# Substitutions in a minibinder against a tail assembly chaperone

The target was a tail assembly chaperone.

Target sequence: MSKYSFLLQTKEAEYFELLPSLRLRKHGSWLVAESIEQEEISRTQSQSTIRAVQLAKRIAADRGISLEEAFNALQGGADLNEMELLSEYTEEALDMLSGSSSAEAGNAKLVTAFMRTRGQGLVEDEWVELDDWSFEDTKRMNKSIITKAIEFIVSEQSYEEGGSPKKASKRTKTTASEE

Starting binder sequence: SEEQIRELHEQMIEVYAAYSHYAGKAKLYYKQNGGKPSPDSIEMAAAARALEREHDELIRRLIAVLDAM

Modelled complex:
């Protein structure tokens, strides 16, 4: 722990209760460590997509179809023709689509990061820091509790943290406010 | 080229993070308004949809780059 940690703390800690014995500190914005974790989650997702396109290129060459057709089959195509198309690649496709790149896995990783940076557990009437909280600990949580944690995480994200909110919302506001 | 793939990868990372932000906010605001649209949830959902379209375009460009290799 940094010898300067006392300079970074707010005067009064405020907490979000996730469970009677499990709470998260409020900061009103994301910590740098939390933003870094989101970037790593995004990086993992992007890498998985690149691998999917590379597999699709092999399938396209082997089956004489377009790369786009093969990629769409990998991403969500489950009709009988697409399943037959993928039959020789099923193991690779399952490996690629399973595991750490799913939206559910990304949510669990983000909750794990917030548990480690902000989490406290009540142990024998004492709130202890959860800085050793693991991904496996998160995976044992009820899905409803994961959802509640994600809602808190999103509520802590500042308006200015996103990419280009003005550009996207400007188009929608114009359409909605015609009179 | 490998440089084009790296550039697309970095853009996809940024767009995915921004998408996650606005999609998350849209869901949160919708739930906070009793499971009904609000001006804020509509705005966030529109931003998320715009980013989703941008992400799809990045994937099409990635496909084109890899297809050329």
């Amino acid at each position: 722990m940094s010898k300067y940690s006392f300079l970074l703390q707010t005067k009064e800690a405020e907490y979000f209760e996730l469970l009677p014995s499990l709470r998260l500190r409020k900061h009103g914005s994301w910590l740098v460590a939390e933003s870094i974790e989101q970037e790593e989650i995004s990086r993992t997702q992007s890498q998985s997509t690149i691998r999917a396109v590379q597999l699709a290129k092999r399938i396209a060459a082997d089956r004489g179809i377009s790369l786009e057709e093969a990629f769409n089959a990998l991403q969500g195509g489950a009709d009988l023709n697409e399943m037959e198309l993928l039959s020789e690649y099923t193991e690779e496709a399952l490996d690629m689509l399973s595991g750490s790149s799913s939206a559910e896995a990304g949510n669990a990783k983000l909750v794990t990061a917030f548990m480690r940076t902000r989490g406290q557990g009540l142990v024998e009437d004492e709130w202890v820091e959860l800085d050793d909280w693991s991904f496996e600990d998160t995976k044992r949580m009820n899905k409803s509790i994961i959802t509640k944690a994600i809602e808190f995480i999103v509520s802590e994200q500042s308006y200015e943290e996103g990419g280009s909110p003005k550009k996207a919302s400007k188009r929608t506001k114009t359409t909605a406010s015609e009179e | 080229s490998e440089e084009q793939i790296r550039e697309l990868h970095e853009q996809m990372i940024e767009v995915y993070a921004a998408y996650s932000h606005y999609a998350g906010k849209a869901k949160l605001y919708y739930k906070q308004n009793g499971g009904k649209p609000s001006p804020d949830s509509i705005e966030m959902a529109a931003a998320a949809r715009a980013l989703e379209r941008e992400h799809d375009e990045l994937i099409r460009r990635l496909i084109a780059v890899l297809d050329a290799m």

All structures were predicted, and the changes in binding were computed from them rather than measured.

## Trial 1: D67L

The D67L variant was predicted to bind the target worse than the starting design, which served as the first baseline. Asp67, near the end of the binder's second helix, had rested against target Leu67. Pairing two leucines might seem natural, but the variant could not be placed on the target with confidence, so the contacts left the loss unexplained. Asp67 stayed.

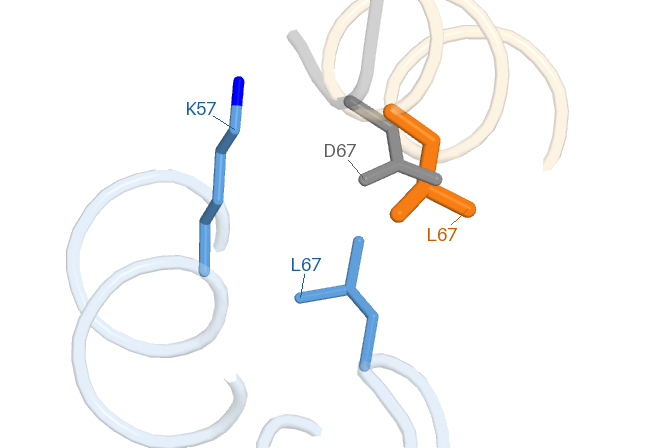
D67L beside target Lys57 and Leu67, with the old side chain in gray, the new one in orange and target residues in blue. In every panel, a dashed line is a polar contact in that particular model; only those that persist from model to model count as bonds in the text.

## Trial 2: M12R

The binder with M12R underperformed the baseline in predicted binding. Met12, on the binder's first helix, had packed against target Ser46 and Thr49, and no reliable arrangement emerged with arginine. Both side chains are long and flexible, but arginine ends in a charged group that was probably costly to bury against these small, neutral residues. Methionine was kept.

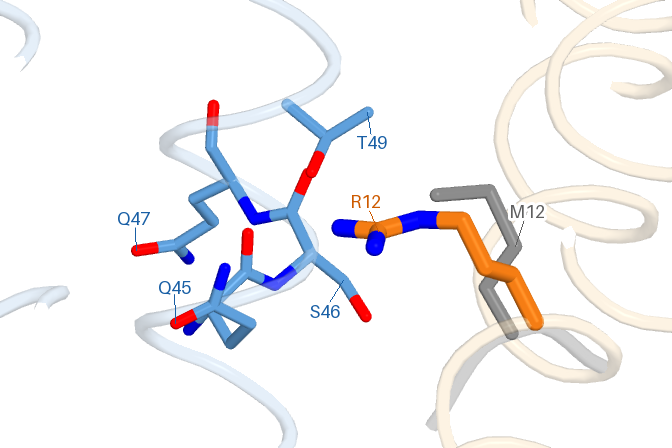
M12R laid onto the baseline's pose, near target Gln45, Ser46, Gln47 and Thr49.

## Trial 3: L66G

In the model, L66G rendered the binder less potent at binding the target. Leu66, on the binder's second helix, had touched target Val53 and made a backbone hydrogen bond with target Lys57. The variant's position was uncertain. Glycine offers no side chain for packing and tends to loosen helices, and either effect could have contributed. The baseline was unchanged.

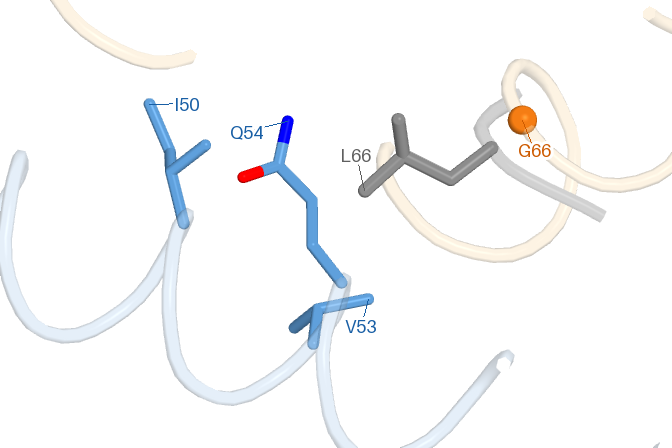
L66G superimposed on the baseline's pose, with target Ile50, Val53 and Gln54.

## Trial 4: E10I

The binder with E10I was expected to bind less avidly than the baseline. Glu10, on the binder's first helix, had formed a salt bridge with target Arg43. Isoleucine is uncharged and cannot make that pairing, which plausibly explained the loss, although the new complex was too uncertain to inspect. Glutamate remained.

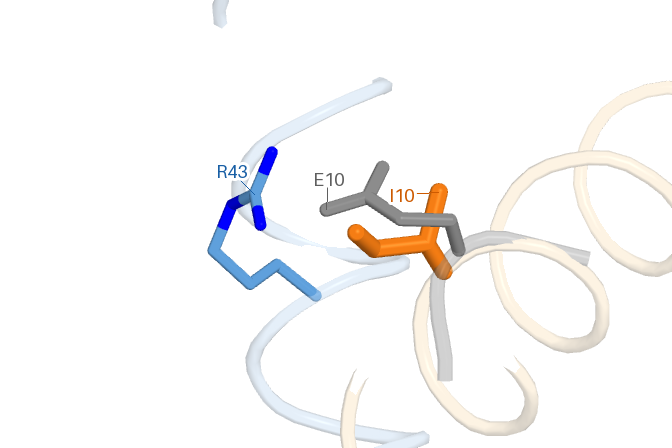
E10I overlaid on the baseline's pose, next to target Arg43.

## Trial 5: M44K

The M44K variant was predicted to bind about as well as the baseline. Met44, on the binder's second helix, had leaned on target Tyr159, whereas lysine found no consistent partner. Methionine often sits well against aromatic rings, but this particular contact apparently contributed little. With no clear gain, the substitution was not carried forward.

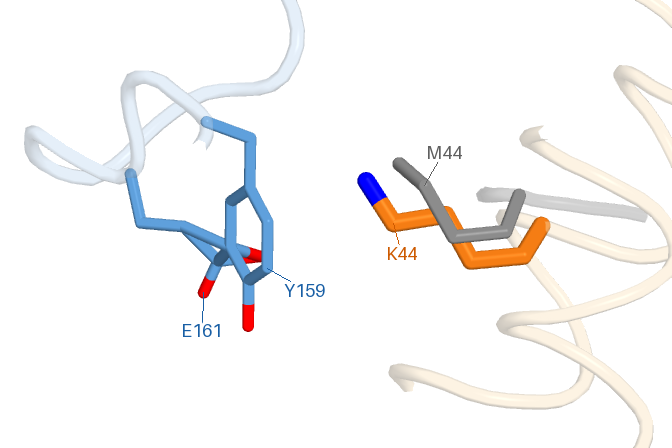
M44K with target Tyr159 and Glu161.

## Trial 6: E43P

The binder with E43P roughly matched the baseline in computed binding. Binder Glu43 had only grazed target Tyr159, and proline made no lasting contact. Proline often disrupts helices because it lacks a backbone amide hydrogen. It may have been tolerated here because the position lay early in the second helix and at the fringe of the interface. It was not adopted.

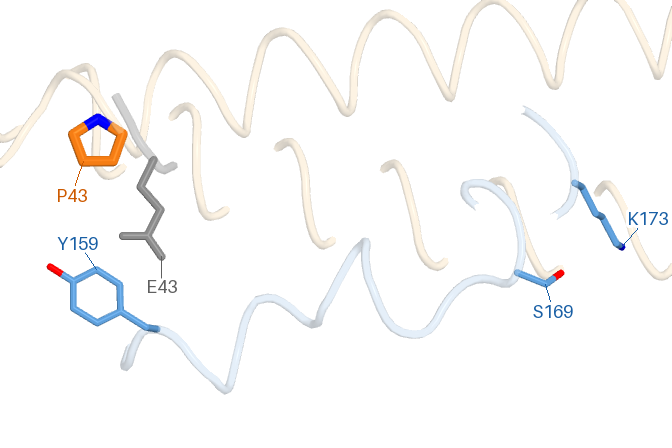
E43P with target Tyr159, Ser169 and Lys173.

## Trial 7: I13L

I13L lowered the binder's predicted potency at binding the target. Ile13, on the binder's first helix, had nestled against target Ser42 and Arg43, while the leucine variant had no dependable placement. The two residues are isomers, but isoleucine branches closer to the backbone. The result suggested that shape mattered here beyond hydrophobicity alone, and Ile13 was retained.

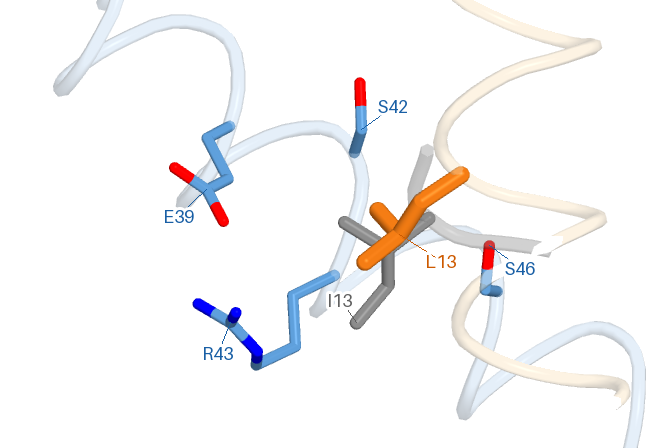
I13L among target Glu39, Ser42, Arg43 and Ser46.

## Trial 8: A50S

The binder with A50S was expected to bind about as avidly as the baseline. Neither alanine nor serine at this site on the binder's second helix kept in regular touch with the target. The added hydroxyl presumably had little to gain or disturb at the interface, and alanine stayed.

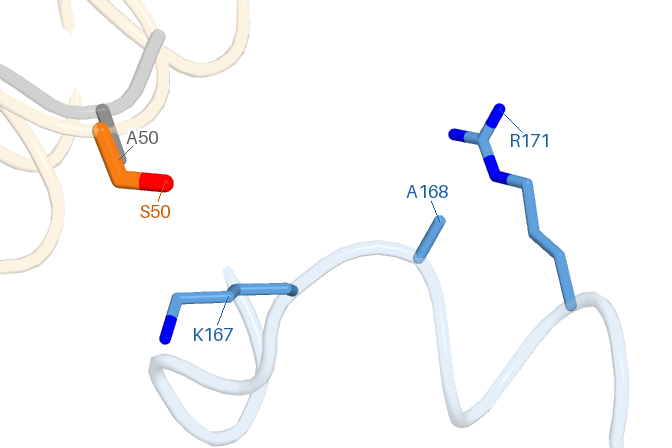
A50S with target Lys167, Ala168 and Arg171.

## Trial 9: E10R

The E10R variant bound the target worse than the baseline in the model. It put a positive charge where binder Glu10 had paired with target Arg43, and no trustworthy complex resulted. Repulsion was possible, but neutral isoleucine had also fared worse here. The simplest reading of both trials was that the salt bridge mattered. Glu10 was again kept.

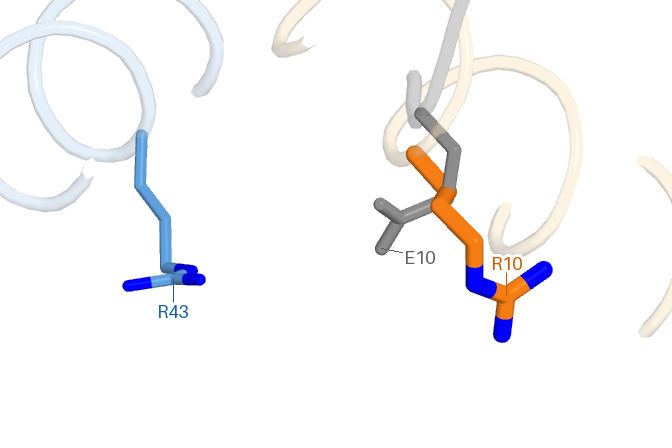
E10R next to target Arg43.

## Trial 10: L66I

The binder with L66I was predicted to outbind the baseline. Like leucine, binder Ile66 packed against target Val53 and made the backbone hydrogen bond with target Lys57, but it also packed against that lysine. Lysine has a long hydrocarbon stem that can support a nonpolar neighbor. Together with the glycine result, this suggested that the site rewarded hydrophobic bulk, with isoleucine's branching the better fit. The L66I variant became the baseline.

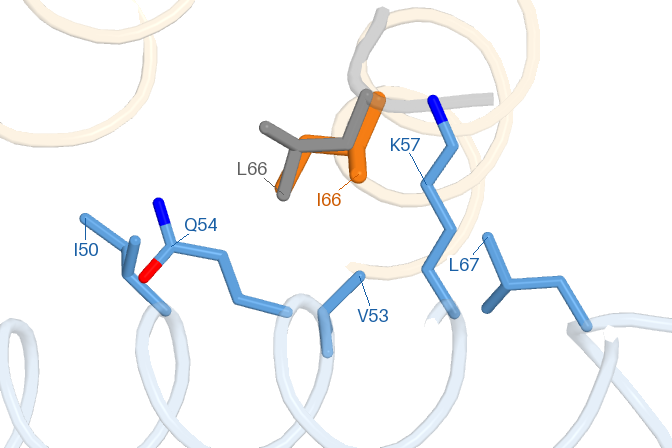
L66I among target Ile50, Val53, Gln54, Lys57 and Leu67.

## Trial 11: L28Y

L28Y was predicted to render the binder far less potent at binding than the new baseline. Leu28, on the binder's first helix, had lain against target Val154 and Ser155. With tyrosine, the model could not settle on how the proteins met. A larger, rigid ring with a polar tip may have been hard to accommodate on this patch. Leucine was retained.

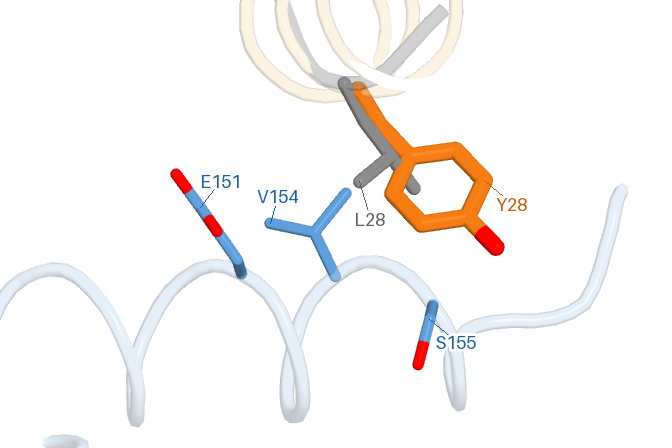
L28Y laid onto the baseline's pose, with target Glu151, Val154 and Ser155.

## Trial 12: H21F

The binder with H21F was expected to bind far less avidly than the baseline. His21, on the binder's first helix, had hydrogen-bonded to target Gln157 and packed against both it and target Gly162. Phenylalanine keeps a flat ring but lacks the nitrogens needed for that bond. Losing the polar interaction was a likely cause, though the variant's geometry remained unresolved. Histidine stayed.

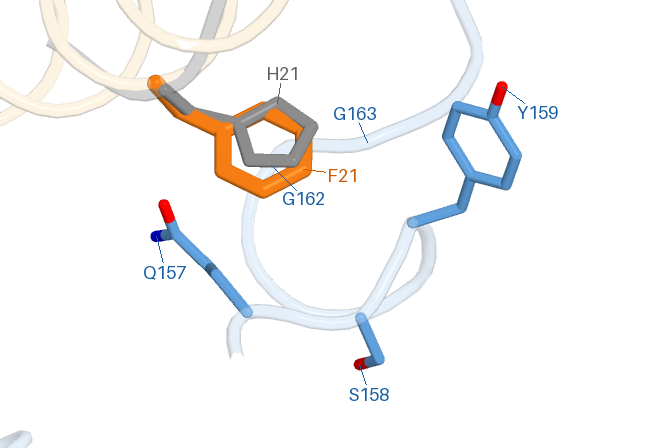
H21F overlaid on the baseline's pose, near target Gln157, Ser158, Tyr159, Gly162 and Gly163.

## Trial 13: A17M

The A17M variant was predicted to bind much worse than the baseline. Ala17, on the binder's first helix, had only brushed target Ser42, and the methionine variant could not be positioned reliably. A light contact need not mean spare room: alanine may have let the helices approach more closely than a long side chain would allow. The substitution was dropped.

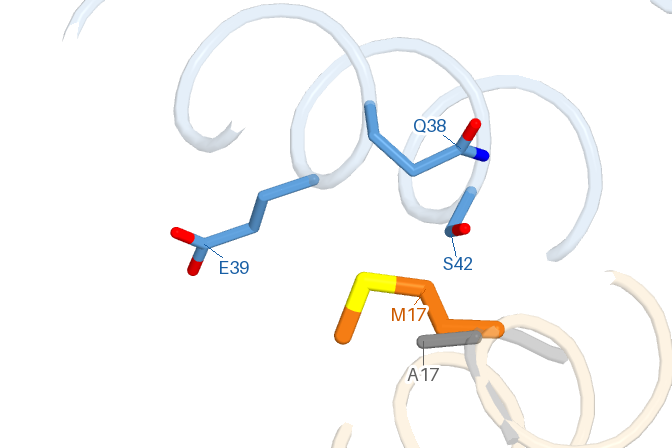
A17M superimposed on the baseline's pose, with target Gln38, Glu39 and Ser42.

## Trial 14: Y16L

The binder with Y16L outbound the baseline by a wide margin in the prediction. Tyr16, on the binder's first helix, had packed against target Ser42 and Gln45. Leucine kept the contact with Gln45 and exchanged Ser42 for Ser46, one turn along the target helix. The smaller, helix-favoring side chain may have seated the helices together more comfortably, although this modest shift in contacts did not by itself explain so large a gain. Y16L joined L66I in the baseline.

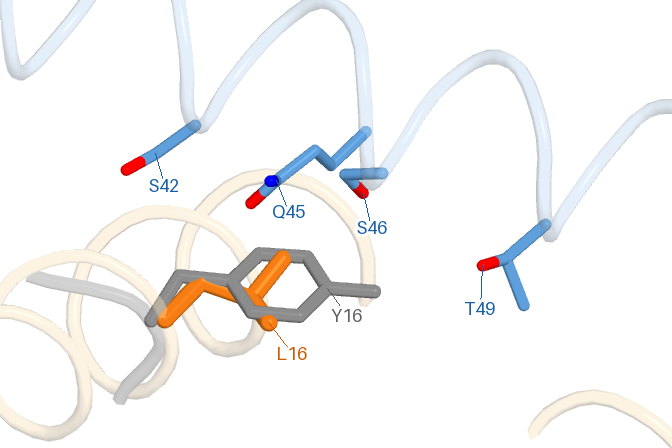
Y16L beside target Ser42, Gln45, Ser46 and Thr49.

## Trial 15: K25Y

K25Y left the binder less potent in modelled binding than the Y16L/L66I baseline. Lys25, on the binder's first helix, had packed against target Val154 and Gln157 and hydrogen-bonded to the backbone of each. Tyrosine preserved the packing and the bond to Gln157, but lost the bond to Val154. Lysine's ammonium group can donate to several carbonyls at once, a role that a single hydroxyl probably could not fill. Lys25 was kept.

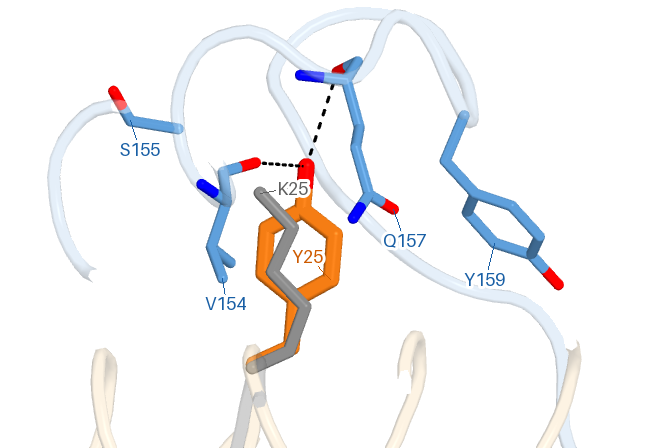
K25Y with target Val154, Ser155, Gln157 and Tyr159.

## Trial 16: L62F

The binder with L62F was expected to bind much less avidly than the baseline. Leu62, on the binder's second helix, had spanned target Ile50 and Val53. Phenylalanine reached only Ile50, and binder Ile5, on the first helix, lost its own contact with that target residue. The bulkier ring seemed to disturb a hydrophobic cluster shared by both binder helices, and it was not carried forward.

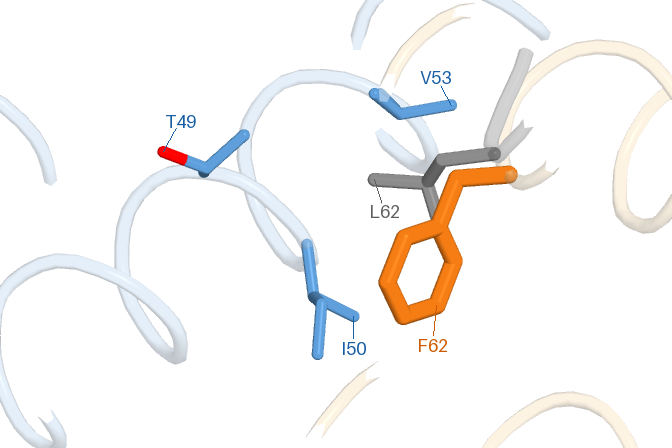
L62F beside target Thr49, Ile50 and Val53.

## The resulting design and what the target wants

The best design overall carried Y16L/L66I. It was predicted to bind far better than the starting design, and its interface was modelled with confidence.

Final binder sequence: SEEQIRELHEQMIEVLAAYSHYAGKAKLYYKQNGGKPSPDSIEMAAAARALEREHDELIRRLIAVIDAM

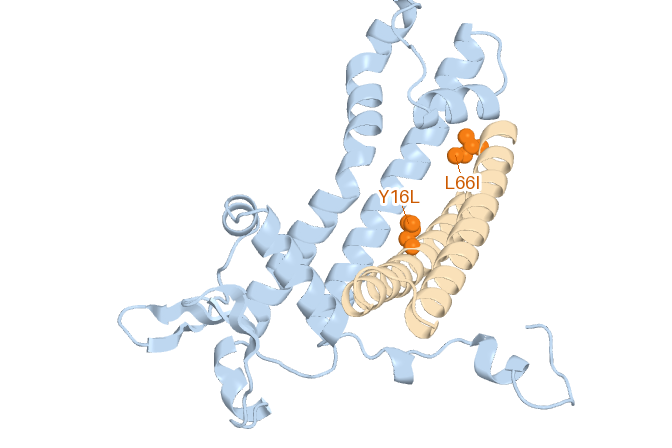
The whole final complex, with the target in pale blue, the binder in pale orange and the Y16L/L66I side chains as orange spheres.

Against the target patch formed by Ile50, Val53, Leu67 and Phe71, the predictions favored branched aliphatic side chains. On the binder, leucine was preferred to phenylalanine at position 62, and isoleucine to leucine or glycine at 66. Binder Ile5, Ile59 and Ile63 completed this packing but were never varied.

Along the target helix from Ser42 to Ile50, the predictions favored closely fitting nonpolar residues on the binder: Met12, Ile13, Leu16 and a small Ala17. They also favored an acidic residue at binder position 10, opposite target Arg43.

Around target Val154 and Gln157, the preferred binder residues were His21 and Lys25 for hydrogen bonding and Leu28 for packing. Binder Lys31 added a salt bridge to target Glu151, whose importance went untested.

Binder positions 43, 44 and 50 were largely indifferent to the substitutions tried. Elsewhere on the binder, the predictions favored avoiding the larger aromatic rings tried at 16, 21, 25, 28 and 62, a long side chain at 17, arginine at 10 or 12, and hydrophobic replacements for Glu10 or Asp67.